Biochemist: A lone phenylalanine sits amid the hydrophobic strands of this site on the ATP synthase epsilon chain from Nocardioides.

The target sequence is: MANTMRVALVAADREVWSGEATVVNARTLAGEIGIMANHTPIMSVLAEGQVDVRTVDDGHWVAAIDGGFISVAHNEVSLLCEHAEISHESNYDEAKRLLEEAKARSEAAS

The starting nanobody, numbered sequentially rather than by an antibody scheme, is: QVQLVESGGGMVQPGGSLRLSCAASGFTRPSPIMSWVRRAPGKGPEWVSVINSARNITSYADSVEGRFTISRDNAKNTLYLQMNSLKPEDTALYYCARIETTRNGVTVYWGQGTQVTVSS

The two are predicted to dock like this:
């Protein structure tokens, strides 16, 4: 059995983060979901809000996303978003501010 | 006025192939995430595949991995599902889904579906 899982947080313009994690918490349209290693396969729509990831080496980060999709299989977790921003200080207010700035840049460029 | 229209379904024997299309119209921006969902007789919906806007990330349900390929043409606002090595258990109504983020949150838009029937 694996103790960790491979996680990728991908925004439309870049891969925001990838690495090994022990827990992913996110909010789906059907409610909150927690993913740990060896989770059964699932695919679901993500609501806008906070993503929380506990990394190996007892690390932790949070992200703000504007919605998206989560796919879990084979100890891999893909979080697909249009916009996503991370705070490595585990500060959702910072992540949300960065998210709003990213959305503003995207709207201006369009 | 927004619309998703699926096509390409039909009846096919086991081992056969079909290619589904989903034409999107009336949307003000390109969809960042598109998906195929199927509903088999007497069952709930099953997410089949998902693709992001850059087309560099795809994911599949275990039941179809290796047999189905999702793709998209952003210039034509069209999503595709290539289905190979079809099995009777793939029989379902296949829906196109667009996952859109707006200021009011996340909305999923659905087409009316296209029927795929796999029988010997």
């Amino acid at each position: 059995m694996a103790n960790t899982m491979r996680v990728a947080l991908v925004a439309a313009d870049r891969e925001v983060w990838s690495g090994e994690a022990t827990v992913v918490n996110a909010r789906t349209l059907a409610g909150e979901i927690g993913i740990m290693a060896n989770h059964t396969p699932i695919m679901s729509v993500l609501a806008e809000g906070q993503v929380d990831v506990r990394t190996v080496d007892d690390g932790h980060w949070v992200a703000a996303i504007d919605g998206g999709f989560i796919s879990v299989a084979h100890n891999e977790v893909s979080l697909l978003c249009e916009h996503a921003e991370i705070s490595h200080e585990s500060n959702y207010d910072e992540a949300k501010r960065l998210l709003e700035e990213a959305k503003a840049r995207s709207e201006a460029a369009s | 006025q927004v619309q998703l229209v699926e096509s390409g379904g039909g009846m096919v024997q086991p081992g056969g192939s079909l290619r589904l299309s989903c034409a999107a119209s009336g949307f003000t921006r390109p969809s960042p995430i598109m998906s195929w969902v199927r509903r088999a007789p007497g069952k709930g919906p099953e997410w089949v595949s998902v693709i992001n806007s850059a087309r560099n990330i795809t994911s599949y349900a275990d039941s179809v991995e290796g047999r189905f390929t999702i793709s998209r043409d952003n210039a034509k606002n069209t999503l595709y599902l290539q289905m190979n090595s079809l099995k009777p258990e793939d029989t379902a109504l296949y829906y196109c889904a667009r996952i859109e983020t707006t200021r009011n949150g996340v909305t999923v838009y659905w087409g009316q579906g296209t029927q795929v029937t796999v029988s010997s």

How do they meet?

Structural biologist: Every structure and binding effect here is computed, not measured. That phenylalanine, target Phe69, lies against binder Ile33, Trp47, Val50 and Ile99, with target Met43, Val45 and Leu80 extending the nonpolar surface. Around it, binder Arg29 forms a salt bridge with target Glu82, binder Ser59 hydrogen-bonds to target Ser71, and binder Thr101 to target Asp66 and Glu82.

Biochemist: Would Ser53Asn with Gly105Glu in the nanobody disrupt binding?

Structural biologist: Yes, predicted binding weakens. In CDR2, Asn53 loses serine's faint contact with target Ala12. In CDR3, Glu105 only grazes target Glu48, as glycine does. The two acids may repel, though neither substitution is isolated.

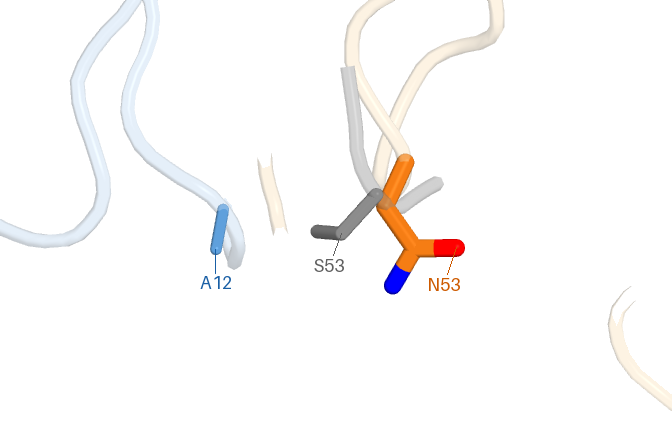
Ser53Asn near target Ala12, with the old side chain gray, the new one orange and target residues blue. Throughout, dashed lines are the polar contacts of just the one model drawn; the description keeps to bonds found in a majority of the models.

Biochemist: Is complex formation favoured or disfavoured by Arg29Ile with Gly105Phe?

Structural biologist: Strongly disfavoured in the prediction, with no reliable placement of the binder. Isoleucine cannot keep the CDR1 salt bridge to target Glu82, and phenylalanine adds bulk to a flexible spot near target Glu48. Either could be responsible.

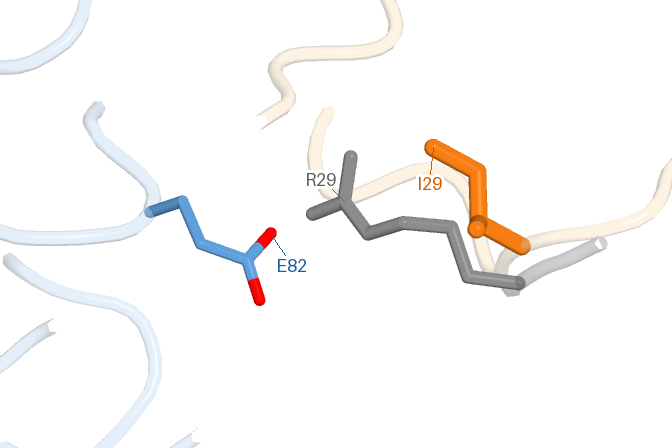
Arg29Ile beside target Glu82.

Biochemist: Any binding benefit from Arg29Asp with Ile57Thr?

Structural biologist: None. The pair is a large predicted liability, and the pose is uncertain. Aspartate would face target Glu82 with a like charge, while threonine in CDR2 offers less nonpolar surface where Ile57 rests against target Val10 and Leu80.

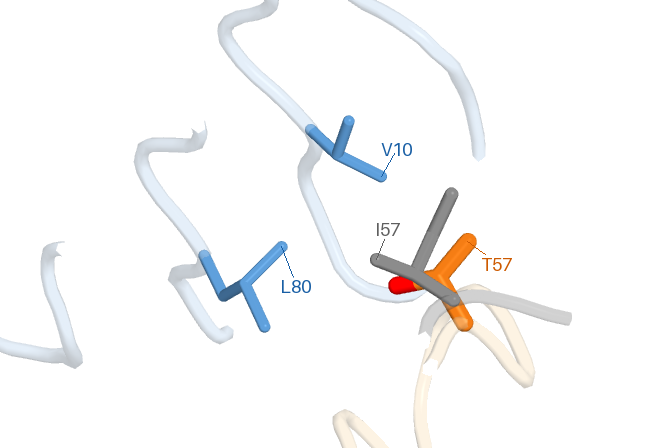
Ile57Thr laid onto the earlier design's pose, with target Val10 and Leu80.

Biochemist: After Ala54Pro, does the binder attach better?

Structural biologist: No, it is predicted to attach about as before. Proline turns a glancing CDR2 contact with target Ala12 into real packing, and binder Arg55 reaches target Arg14, but binder Ile33 leaves target Phe69. These changes may cancel, and the starting design stays.

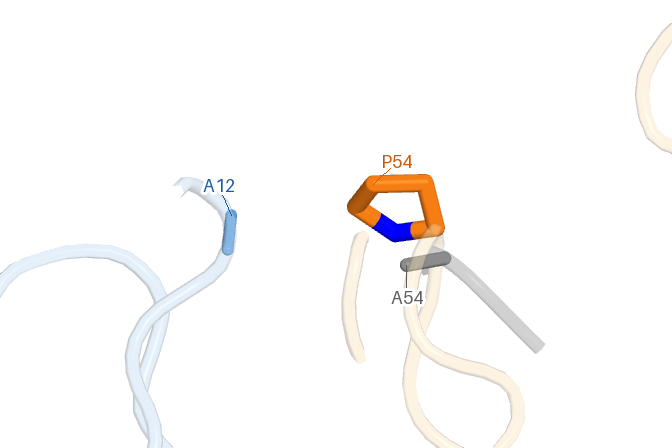
Ala54Pro beside target Ala12.

Biochemist: Where does the Val106Phe mutant stand against the best design so far?

Structural biologist: Far behind in predicted binding. Val106 in CDR3 fits against target Ala47 and Gly67, whereas the mutant finds no convincing pose. With such small neighbours, valine probably lies close to the target backbone, where a ring is hard to accommodate.

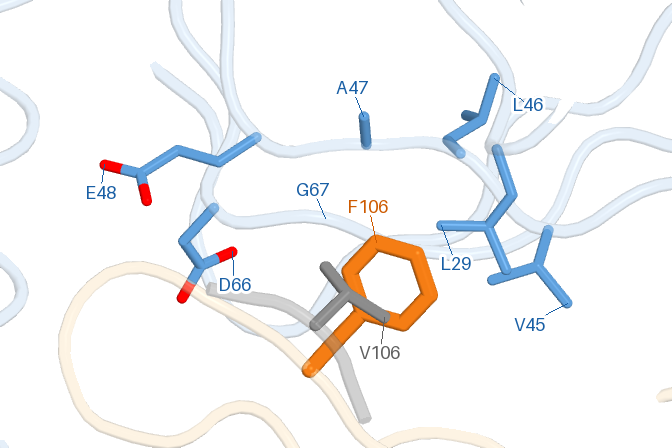
Val106Phe among target Leu29, Val45, Ala47 and Gly67.

Biochemist: Would Arg29Tyr with Ile99Thr disrupt binding?

Structural biologist: Yes, severely in the model, which leaves the arrangement unresolved. Tyrosine lacks the charge that pairs with target Glu82, and threonine brings a hydroxyl to where CDR3's Ile99 covers target Val45 and Phe69. Burying an unpartnered hydroxyl could be costly.

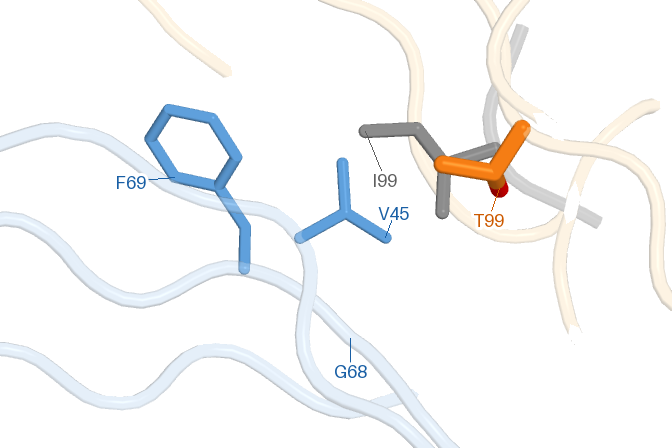
Ile99Thr with target Val45, Gly68 and Phe69.

Biochemist: Do Ile57Glu and Thr102Asp favour or disfavour the complex?

Structural biologist: They are predicted to disfavour it greatly, and no dependable pose emerges. Thr102 in CDR3 has no lasting target contact to lose, so suspicion falls on the charge replacing Ile57 against target Val10 and Leu80. Both acids might also suit this acidic site poorly.

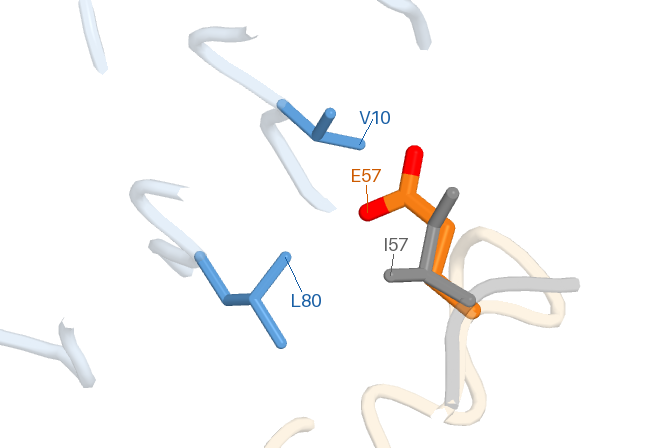
Ile57Glu superimposed on the earlier design's pose, with target Val10 and Leu80.

Biochemist: Does Ser59Thr bring any binding benefit?

Structural biologist: None, it is a predicted liability. Ser59 in CDR2 hydrogen-bonds to target Ser71. Threonine keeps a hydroxyl, but its methyl may make that bond awkward to form. The mutant's placement is too uncertain to confirm this.

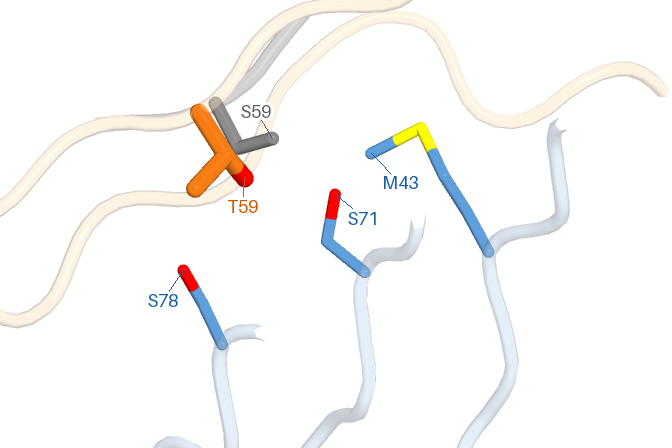
Ser59Thr with target Met43, Ser71 and Ser78.

Biochemist: Does the binder attach better with Ser53Asp and Thr102Leu?

Structural biologist: No, it is expected to attach less well. Asp53 gives up the light touch on target Ala12, and Leu102, like threonine, finds no steady partner. Binder Ile33 gains target Cys81, but binder Val108 loses target Val45. These contacts reveal no clear cause.

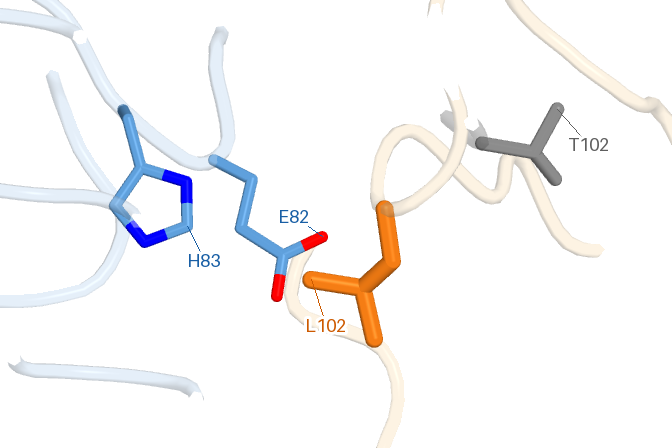
Thr102Leu with target Glu82 and His83.

Biochemist: Where do Ser59Ile and Thr101Ser put the design?

Structural biologist: Ahead in predicted binding, so both are carried forward. Ile59 trades the hydrogen bond for packing against target Ser71 and Leu80. In CDR3, Ser101 stays against target Asp66 and bonds to its backbone, but drops threonine's contacts with target Gly67 and Glu82. Binder Val50 also loses target Met43. Better hydrophobic coverage may outweigh the losses, though the credit belongs to the pair.

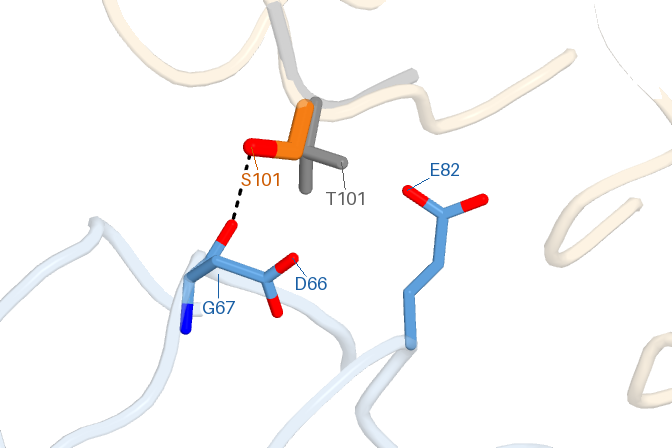
Thr101Ser with target Asp66, Gly67 and Glu82.

Biochemist: Would adding Pro32Ser and Ala54Pro disrupt binding?

Structural biologist: No, they enhance predicted binding, and both join the best design so far. Pro54 again settles against target Ala12. Ser32, like proline, only brushes target Glu82, but that glutamate now bonds to binder Ser31 instead of binder Arg29. Since Ala54Pro alone is neutral in the starting design, a freer CDR1 may matter, although the background differs too.

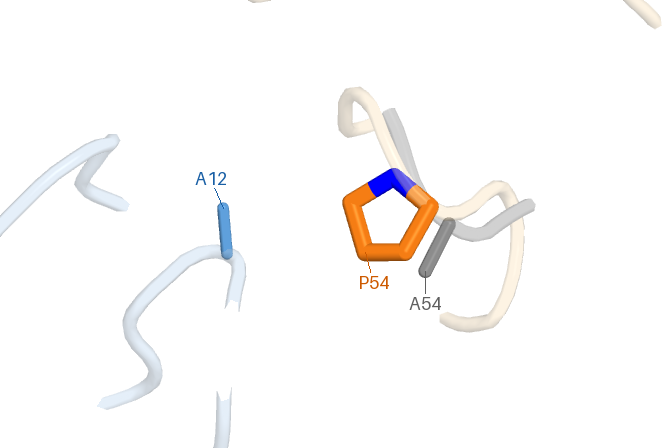
Ala54Pro next to target Ala12.

Biochemist: Is the complex favoured or disfavoured by Ile59Tyr with Val106Phe?

Structural biologist: Heavily disfavoured, as computed. Tyr59 keeps isoleucine's partners and adds a hydrogen bond to target Ser78. Phe106 keeps target Leu29 and exchanges target Ala47 for Val45 and Gly67. Meanwhile, binder Ile99 loses target Val45 and binder Ile33 loses target Gly68. Phe106, already harmful alone, may make its contacts at its neighbours' expense.

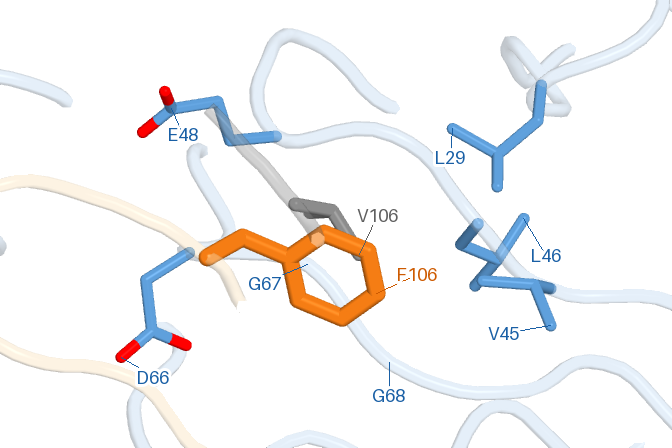
Val106Phe with target Leu29, Val45, Gly67 and Gly68.

Biochemist: Any gain in binding from Pro54Tyr?

Structural biologist: None, the model makes it a liability. Tyrosine retains target Ala12 and reaches target Asp13, while binder Ile57 gains target Val10. Those contacts don't explain the decline, though proline's restraint on the loop may be missed.

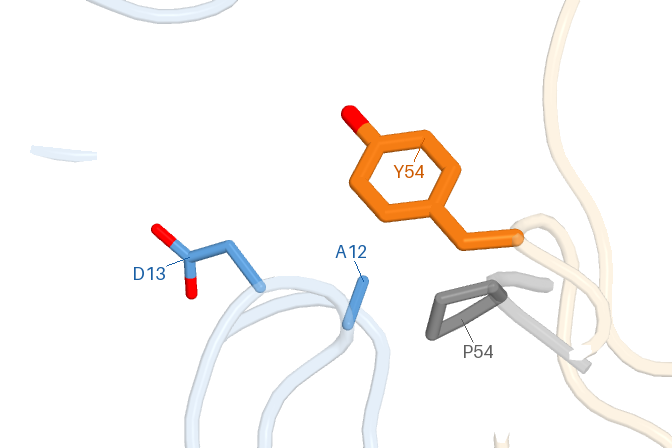
Pro54Tyr with target Ala12 and Asp13.

Biochemist: After Ser53Tyr, is attachment any better?

Structural biologist: No, predicted attachment is about the same, so serine stays. Ser53 skims target Glu82, and Tyr53 skims target Ala12 instead. The salt bridge from binder Arg29 to target Glu82 returns without a net benefit.

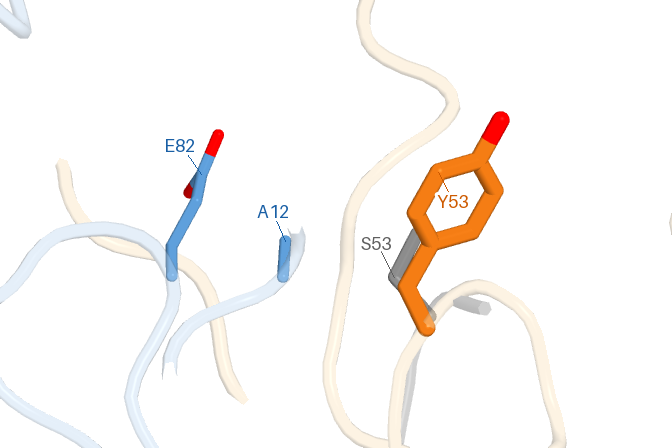
Ser53Tyr with target Ala12 and Glu82.

Biochemist: Where does Ile59Thr with Ile99Val stand against the best design so far?

Structural biologist: Far behind in computed binding. Thr59 keeps target Ser71 but loses Leu80, and Val99 keeps target Val45 but loses Phe69. The bond from binder Ser31 to target Glu82 also goes. Both side chains seem too short to cover the hydrophobic centre.

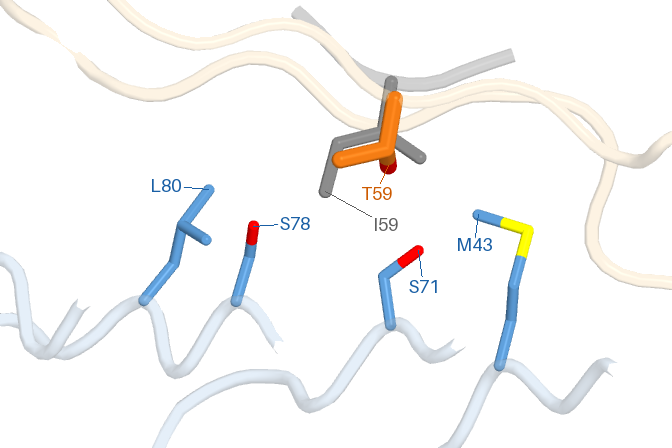
Ile59Thr with target Met43, Ser71, Ser78 and Leu80.

Biochemist: Would Gly105Ser with Val106Lys disrupt binding?

Structural biologist: Yes, predicted binding falls sharply, leaving no trustworthy pose. Lysine puts a long, charged chain where valine nestles against target Leu29 and Ala47, and the nearby target acids apparently don't compensate. Losing glycine beside target Glu48 may also strain CDR3.

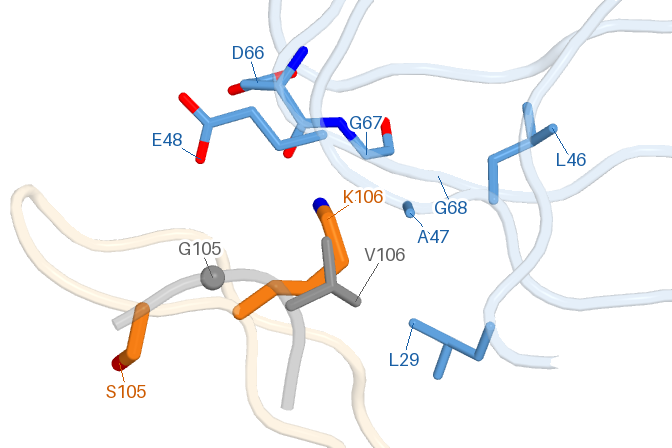
Val106Lys and Gly105Ser laid onto the earlier design's pose, near target Leu29, Ala47, Glu48 and Asp66.

Biochemist: Does Ile33Glu favour or disfavour complex formation?

Structural biologist: It strongly disfavours it in the prediction, and the binder cannot be placed with confidence. Ile33 in CDR1 lies against target Gly68, Leu80 and Cys81. A carboxylate there would probably shed water with little in return, close to the like charge of target Glu82.

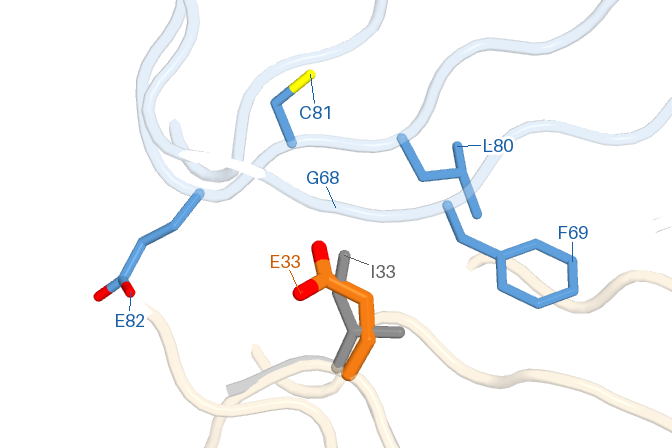
Ile33Glu among target Gly68, Phe69, Leu80, Cys81 and Glu82.

Biochemist: Any binding benefit from Ile99Phe?

Structural biologist: None, it is a major predicted liability. The ring keeps target Val45 and Phe69 and adds Gly68. Other contacts appear elsewhere, but binder Ser101 loses its packing against target Asp66. The extra bulk may shift the fit, although the contacts alone hardly explain so large a drop.

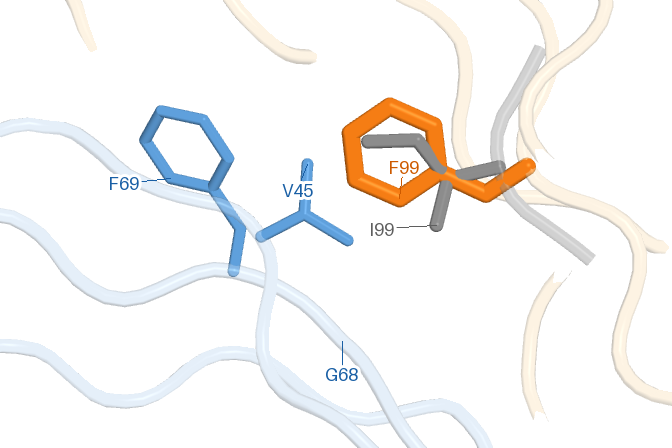
Ile99Phe with target Val45, Gly68 and Phe69.

Biochemist: Does the binder attach better after Asn52Leu?

Structural biologist: Yes, it is predicted to attach better, and the substitution is kept. Asn52 in CDR2 hardly reaches target Val10 and Leu80, whereas leucine packs against both and against target Ala12. Binder Arg55 gains hydrogen bonds to the backbone of target Ala11 and Arg14. Binder Ile33 and Ile57 give up target Leu80, and at target Glu82, packing by binder Ser32 replaces the bond from Ser31. A nonpolar side chain of similar size plausibly suits this patch better than an amide.

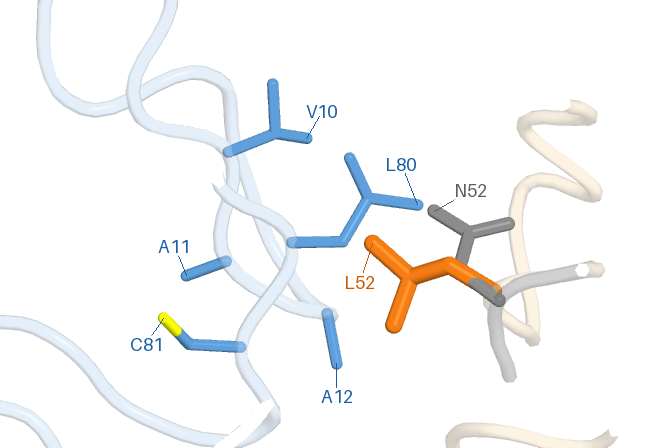
Asn52Leu with target Val10, Ala11, Ala12, Leu80 and Cys81.

Biochemist: Which design is best overall?

Structural biologist: The one carrying Pro32Ser, Asn52Leu, Ala54Pro, Ser59Ile and Thr101Ser. Its predicted binding is far better than the starting design's, and its interface is modelled with confidence.

Its sequence is: QVQLVESGGGMVQPGGSLRLSCAASGFTRPSSIMSWVRRAPGKGPEWVSVILSPRNITIYADSVEGRFTISRDNAKNTLYLQMNSLKPEDTALYYCARIESTRNGVTVYWGQGTQVTVSS

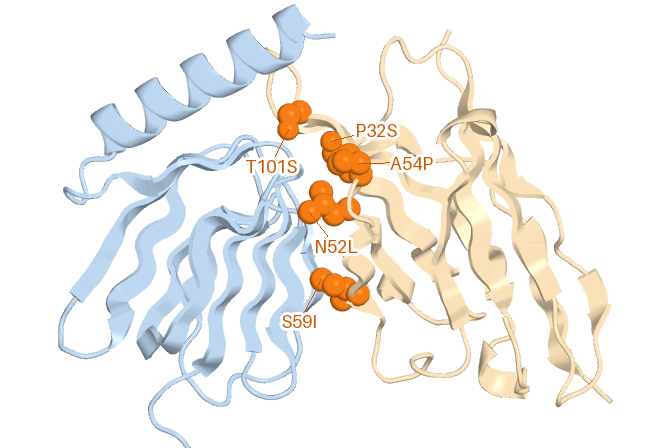
The whole final complex, with the target pale blue, the binder pale orange and side chains that differ from the start as orange spheres.

Biochemist: What does this target want from a binder?

Structural biologist: The predictions favour closely fitted hydrophobic coverage of its strands. Binder Trp47, Val50 and Ile99 cover target Phe69, while binder Trp47, Ile99 and Val108 meet target Val45. Binder Leu52 and Ile59 share target Leu80, binder Ile33 lies against target Gly68 and Cys81, and the compact binder Val106 fits target Leu29 and Ala47. Aliphatic side chains appear to suit binder positions 33, 52, 59, 99 and 106.

Around that centre, they favour polar partners: binder Ser32 for target Glu82, binder Asp62 for target His74, and binder Arg55 and Ser101 for the target backbone. Proline fares better than tyrosine at binder position 54. The best design keeps Arg29 without its salt bridge, and since every replacement comes with another substitution, its role remains open.

The predictions argue against charges on the nonpolar patches, most clearly at binder position 33, and against phenylalanine at 99 or 106. Shortening binder Ile59 or Ile99 also looks risky, on the evidence of paired substitutions. Side chains of matching size seem to serve this site better than larger ones that merely touch more of it.